# Fitting a nanobody to a mixed surface on NF-kappa-B inhibitor-like protein 1

How do you cover a greasy patch that has charges along its edge? That is the problem posed by this site on NF-kappa-B inhibitor-like protein 1, from Lates. Leucines and alanines invite burial, while the neighbouring aspartate, arginine and lysine need water or a polar partner for their tips.

Our target sequence is: AIKKRKTSLMVSNKQKRVWKYVEEGSLLKLKSYLRKHRDLDVNFSQGKRQRSPLHLACCLGDDAVLRLLLKHGTDVLQRDHKGDTALHTAANRALKHGKTGEEDREISWC

Our starting nanobody is: QVQLVESGGGLVQAGGSLRLSCAASGSISDAIIMGWYRQAPGKQRELVAAIALGTTKSYADSVKGRFTLSRDNAKNTVYLQMNSLKPEDTAVYYCNVLEGRAYWGQGTQVTVSS

Here is the predicted structure of the unmutated complex.
Amino acid sequence: AIKKRKTSLMVSNKQKRVWKYVEEGSLLKLKSYLRKHRDLDVNFSQGKRQRSPLHLACCLGDDAVLRLLLKHGTDVLQRDHKGDTALHTAANRALKHGKTGEEDREISWC
Amino acid sequence: QVQLVESGGGLVQAGGSLRLSCAASGSISDAIIMGWYRQAPGKQRELVAAIALGTTKSYADSVKGRFTLSRDNAKNTVYLQMNSLKPEDTAVYYCNVLEGRAYWGQGTQVTVSS
């Protein structure tokens, strides 16, 4: 019954902390936190879009955070609710580059 | 700024092989993610293979064991060796590099006849 999902009931408090640091772009805090929690699973998904921290970093275009997550061992093939990988998200962000200025909702859209 | 030029596509019989090349105008040694997408007629584009941080290779399930991604930093080139090709592999193949922003090539057509 429960074993059909890895993140069964909810995202852990430690995982929520990682998400917050990625969302904020808090590189040094994220780096220190991941070093302290080497075995923390950062491939969790959350929200309506079922996005991972890697998806969020790609959508935000934060190269430094991207590199840090990849060094921690993130799964680049992980898919969101539409089946898109994080690289798809980065590509879609580039395609939207020419739209009328980015809005605050564009960042929350990630 | 990086410009990407794909080559190596063509027509091949099922079971055959092709090697795609993606030549970059600048260094790709610091690229965050490099990879290949493909888009078949009437389908959405899909990620085929990617290298993260120059070392970690990932492949779509549909191509595992048949396709091999590699790179030559001295030539600023990424390769996709495609073996045991199937008609389902018919698509336009696009090279992609993420470094600061996403860079795309123009695409190269691969057609696999049965």

Every structure and binding effect here is computed, and none is measured. Numbering runs sequentially along each chain, with no antibody scheme.

At the outset, the binder's CDR1 lays I32 against target D63, L66 and R67, and I33 against target L70 and L87. CDR2 meets the helix carrying target R67, L70 and K71. CDR3 reaches target D63, L66, L87 and A90, while the framework covers target L77, T85, L87, H88 and A91.

## Round 1: Y59A

The Y59A variant, set against the starting design, is predicted to be an equivalent binder. This CDR2 position only grazes target L77 with either side chain, so the ring seems to contribute little. We keep the starting design.

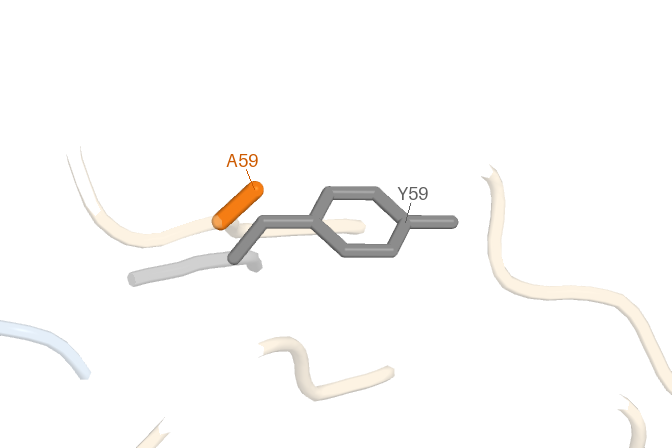
Y59A, with no target residue near enough to draw; close-ups show old side chains in gray, new ones in orange and target residues in blue. Here and below, any dashes link polar atoms that lie close in one sampled model; only those that persist from model to model count as bonds in the text.

## Round 2: A52G

In the presence of A52G, modelled binding appears diminished. The alanine methyl in CDR2 rests on target L70, whereas glycine makes no lasting contact, and binder L53 also loses target K71. Even this small nonpolar contact seems useful, and alanine stays.

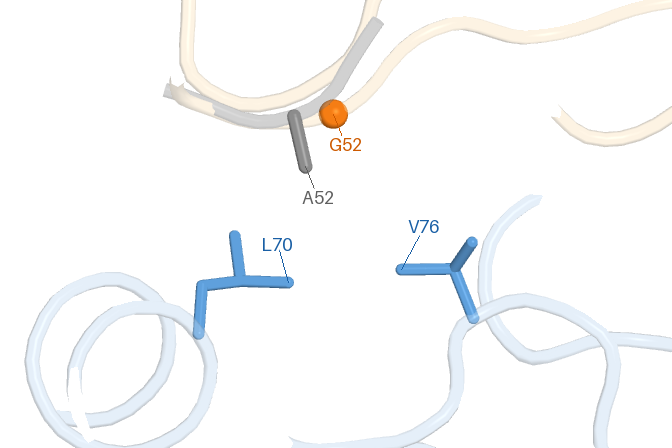
A52G beside target L70 and V76.

## Round 3: T56K

If the binder is given T56K, it is expected to bind better. Neither residue at this CDR2 position holds a steady target contact, and binder L98 loses target A90, so the contacts do not explain the gain. This becomes the best design so far.

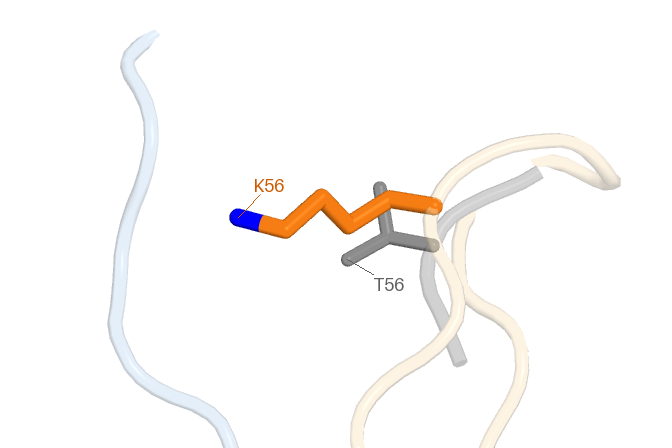
T56K, with no target residue near enough to draw.

## Round 4: I33S and N96L

If I33S and N96L are applied, predicted binding drops sharply. In CDR1, isoleucine bridges target L70 and L87, while serine reaches only L87. In CDR3, position 96 trades a glancing contact with target L87 for one with A91. Lost hydrophobic cover is a plausible cause, but we cannot separate the replacements, and neither is kept.

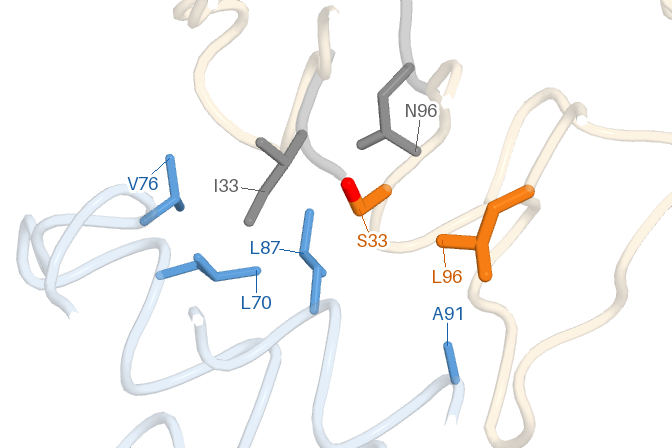
I33S and N96L with target L70, V76, L87 and A91.

## Round 5: L53I and S58I

For L53I with S58I, both in CDR2, the forecast is a large impairment. Binder L53 lies across target R67, L70 and K71, but isoleucine merely brushes the first two. Although binder I58 adds target V76 to L77, the pose shifts and framework L47 loses target V76 and T85. We discard the pair.

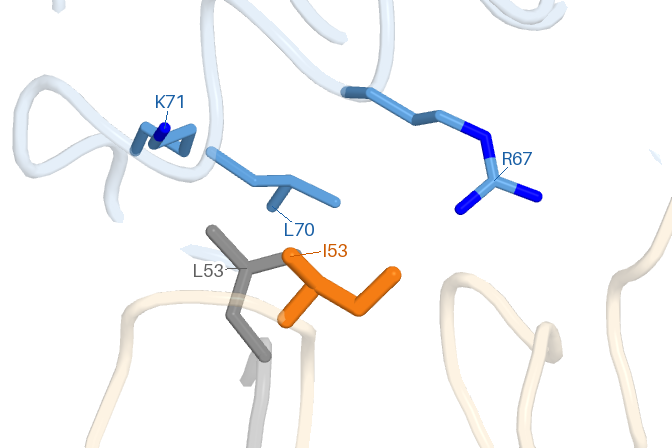
L53I with target R67, L70 and K71.

## Round 6: L53F

The L53F mutant is classed as affinity-reducing in the prediction. The ring keeps target R67 and L70 but lets go of K71. The nanobody moves, taking its I33 off target L70 and its L47 off target V76. Perhaps the loop as it stands accommodates the ring poorly, and leucine stays.

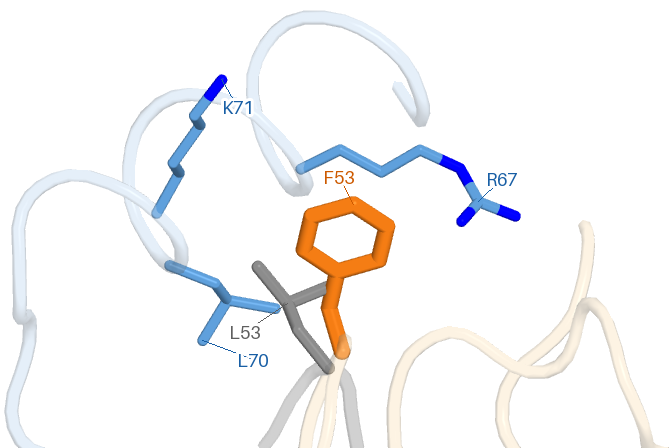
L53F with target R67, L70 and K71.

## Round 7: L53Y and Y59W

The variant with L53Y and Y59W, set against the best design so far, is a weaker predicted binder. Tyrosine holds target R67 and K71 but leaves L70, while tryptophan only skims target L77, as its predecessor does. The lost leucine contact is the likelier cause, though it is not isolated. Neither replacement carries forward.

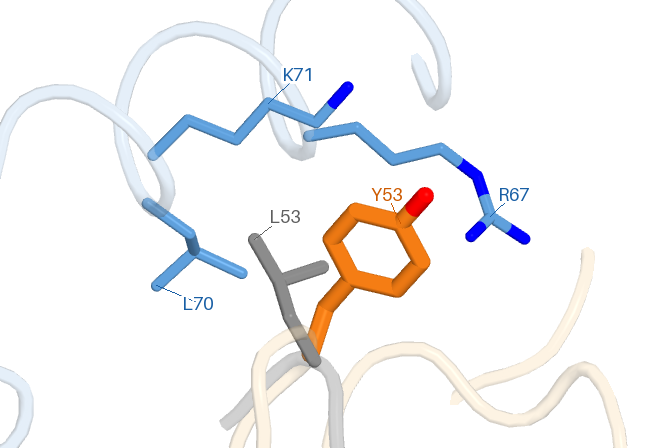
L53Y with target R67, L70 and K71.

## Round 8: M34I and A52T

In the presence of M34I and A52T, computed binding appears enhanced. Threonine retains alanine's contact with target L70 and extends to V76, plausibly because its branch offers more surface. Position 34, in CDR1, has no stable target contact before or after. Binder I33 gains target V76 as binder L47 gives it up, and binder L98 regains target A90. We cannot divide the credit, and both replacements join K56 in the best design so far.

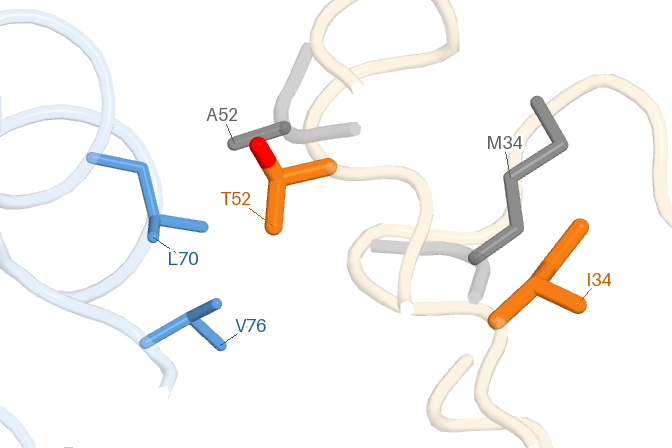
A52T and M34I with target L70 and V76.

## Round 9: L53Y and G100Y

Given L53Y and G100Y, the binder is expected to bind much worse. Of leucine's target partners, tyrosine retains only K71. In CDR3, the backbone hydrogen bond from G100 to target D63 gives way to a faint touch, perhaps because that geometry needs glycine's flexibility. Framework R45 also loses target H88. We keep neither replacement.

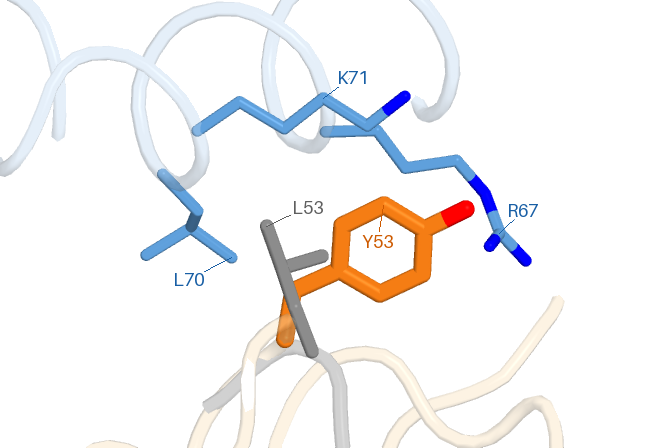
L53Y beside target R67, L70 and K71.

## Round 10: L53F and R101N

Apply L53F and R101N, and modelled binding falls steeply. Phenylalanine still covers target R67, L70 and K71, and CDR3 position 101 has no steady partner either way. However, binder T52 loses target L70 and V76, and binder I33 loses V76 too. Disturbed packing nearby may explain the fall, and the pair is dropped.

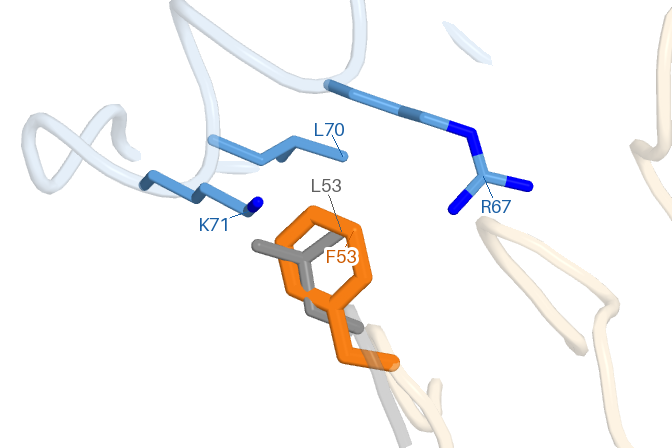
L53F beside target R67, L70 and K71.

## Round 11: L53F and A102S

For L53F with A102S, the prediction is a severe impairment. The ring preserves leucine's partners. In CDR3, A102 sits against target A90 and A91, whereas serine scarcely reaches A91. A hydroxyl may suit those methyl groups poorly, though its share of the loss is unknown. Both replacements are set aside.

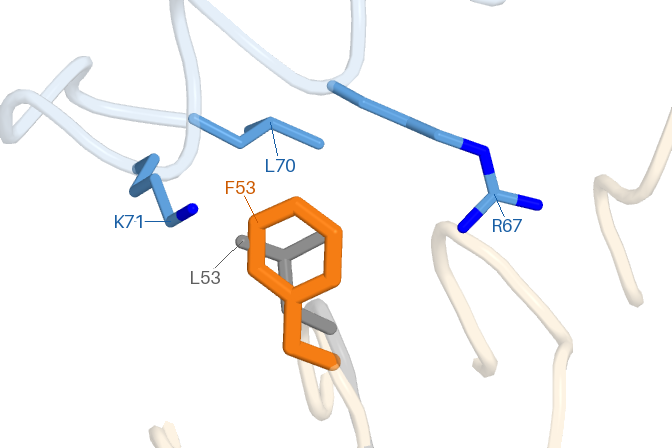
L53F and target residues R67, L70 and K71.

## Round 12: L53F

L53F alone, now on the design carrying I34 and T52, is computed to be strongly affinity-reducing. Its own partners remain, but binder I33 loses target V76, and framework Q44 and R45 lose hydrogen bonds to the target's K82 backbone and H88, respectively. So L53F could account for the previous two outcomes by itself. We retain leucine.

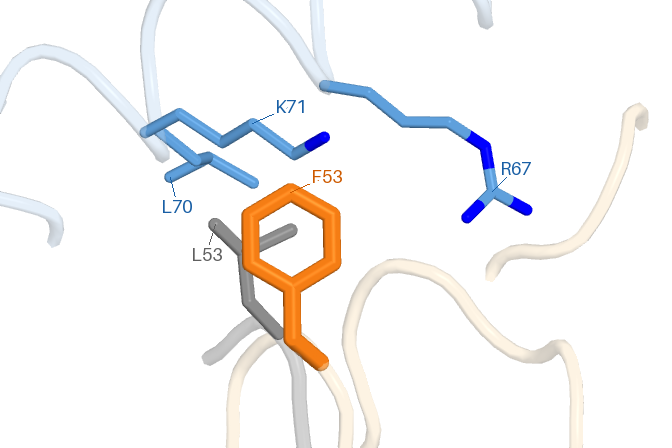
L53F near target R67, L70 and K71.

## Round 13: L53I

The L53I variant is a weaker predicted binder than the best design so far. Isoleucine keeps target R67 but gives up L70 and K71, and the more distant contacts lost in round 12 go too. These side chains are isomers, so the branch point probably matters. The replacement is not kept.

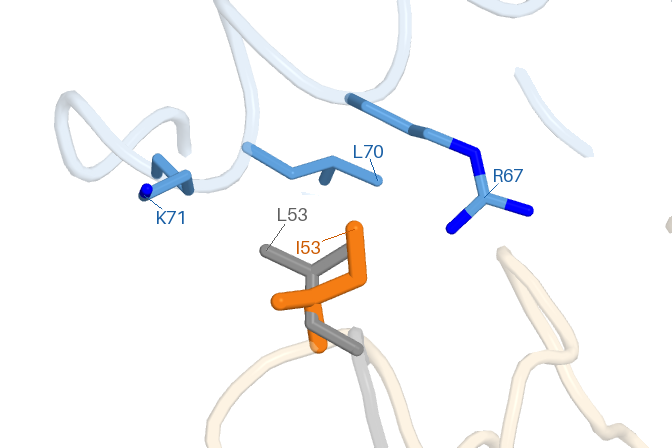
L53I beside target R67, L70 and K71.

## Round 14: R101N

With R101N present, predicted binding appears essentially unaffected. Arginine has no lasting partner, and asparagine only brushes target A94. Framework R45 loses target H88 here as well, which cautions us against blaming that contact for earlier losses. Arginine stays.

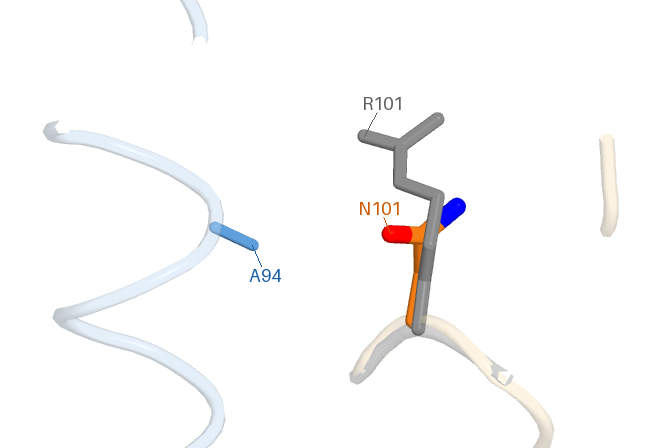
R101N with target A94.

## Round 15: L53I and L98F

Give the binder L53I and L98F, and it is expected to bind far worse. Isoleucine loses target K71, while F98 in CDR3 meets target L66, L87 and A90 just as leucine does. The drop exceeds that for L53I alone, suggesting that the ring adds a cost, possibly through crowding. We discard both.

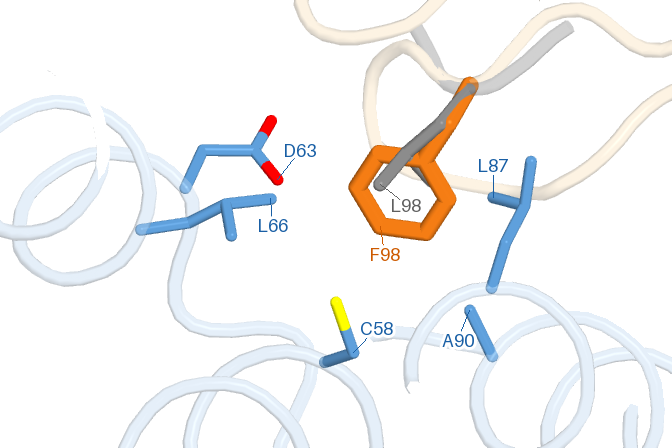
L98F with target C58, D63, L66, L87 and A90.

## Round 16: L53I and K56T

If L53I and K56T are applied, computed binding goes down markedly. Isoleucine again misses target K71, and threonine gives up lysine's light touch on target T74. This too is worse than L53I alone, agreeing with round 3 that lysine helps, although so slight a contact hardly explains why. Neither replacement stays.

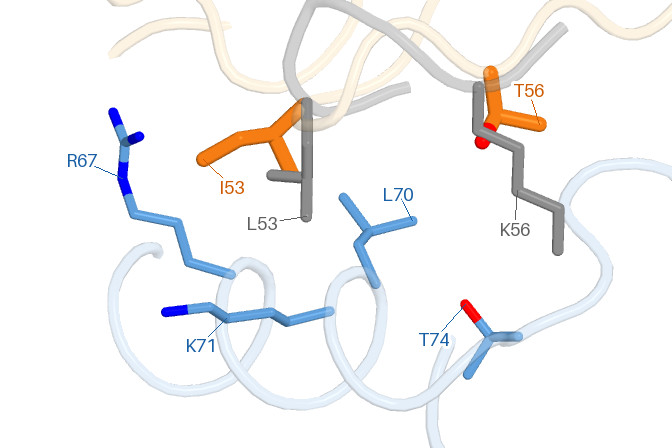
L53I and K56T with target R67, L70, K71 and T74.

## Round 17: L53F and G54T

For L53F with G54T, the forecast is an improvement. Phenylalanine spans target R67, L70 and K71, and its CDR2 neighbour T54 now leans on target K71, where glycine has no steady contact. Binder I33 and T52 both lose target V76.

Compare round 12: adding G54T turns a large predicted loss into a gain. Threonine may pack along the lysine's hydrocarbon stem, or steady the loop around the ring. We have no result for G54T alone, and the pair enters the best design so far together.

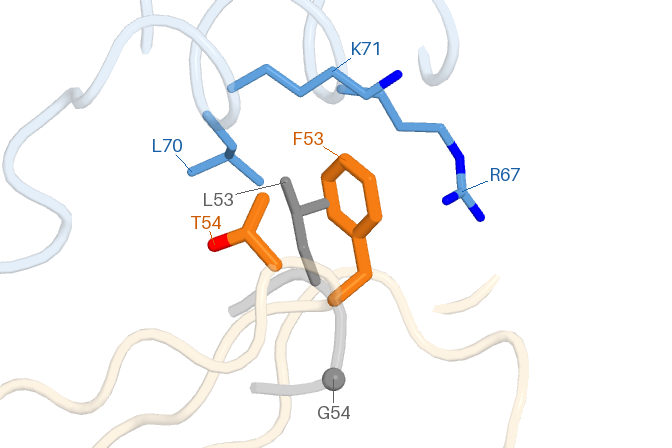
L53F and G54T with target R67, L70 and K71.

## Round 18: Y59K

The Y59K mutant is classed as affinity-neutral in the model. Lysine, like tyrosine, only grazes target L77, which again suggests a tolerant position at the rim. Tyrosine stays.

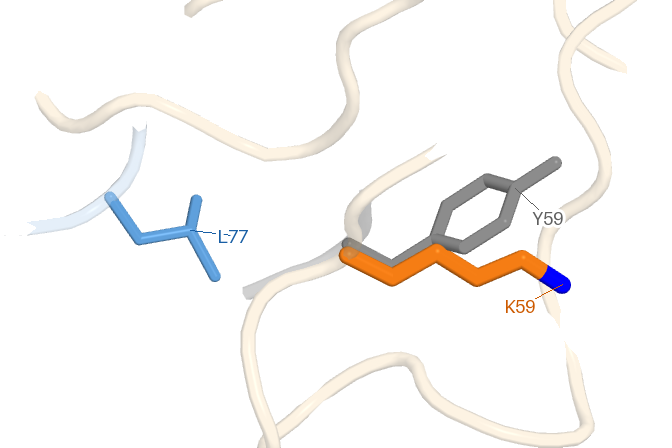
Y59K with target L77.

## The design with M34I, A52T, L53F, G54T and T56K

The overall best comes from round 17. It is predicted to bind far better than the start, with moderate confidence in the modelled interface.

Its sequence is: QVQLVESGGGLVQAGGSLRLSCAASGSISDAIIIGWYRQAPGKQRELVAAITFTTKKSYADSVKGRFTLSRDNAKNTVYLQMNSLKPEDTAVYYCNVLEGRAYWGQGTQVTVSS

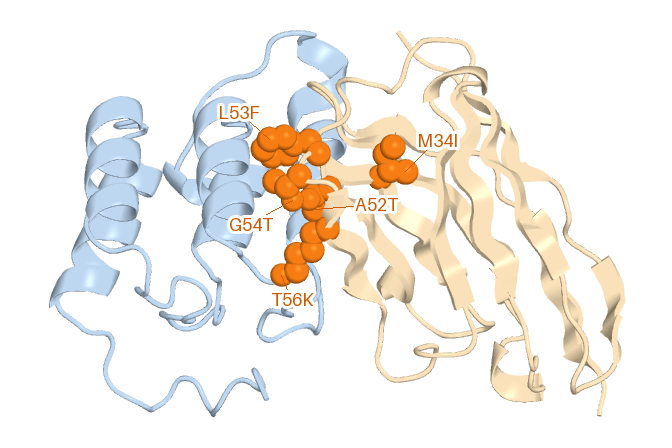
The final complex, with the target in pale blue, the binder in pale orange and side chains that differ from the start as orange spheres.

So what does this target want? The predictions favor nonpolar cover for its leucines and alanines, supplied by binder I32, I33, L98 and A102 and by framework Y37, L47 and W104. At the charged edge, the favored design keeps backbone hydrogen bonds from binder D30 to target R67 and from binder G100 to target D63.

In CDR2, the predictions favor a small side chain at 52 against target L70, with threonine accompanied by binder I34. Position 53 does best spanning target R67, L70 and K71, either as leucine or, better, as phenylalanine with threonine at 54. Lysine is preferred at binder position 56, while 59 and 101 appear tolerant.

They disfavor glycine at 52, isoleucine at 53, and phenylalanine there without T54. Less certainly, since these appear only in pairs, they also argue against tyrosine at 53, serine at 33, and large rings at 98 or 100.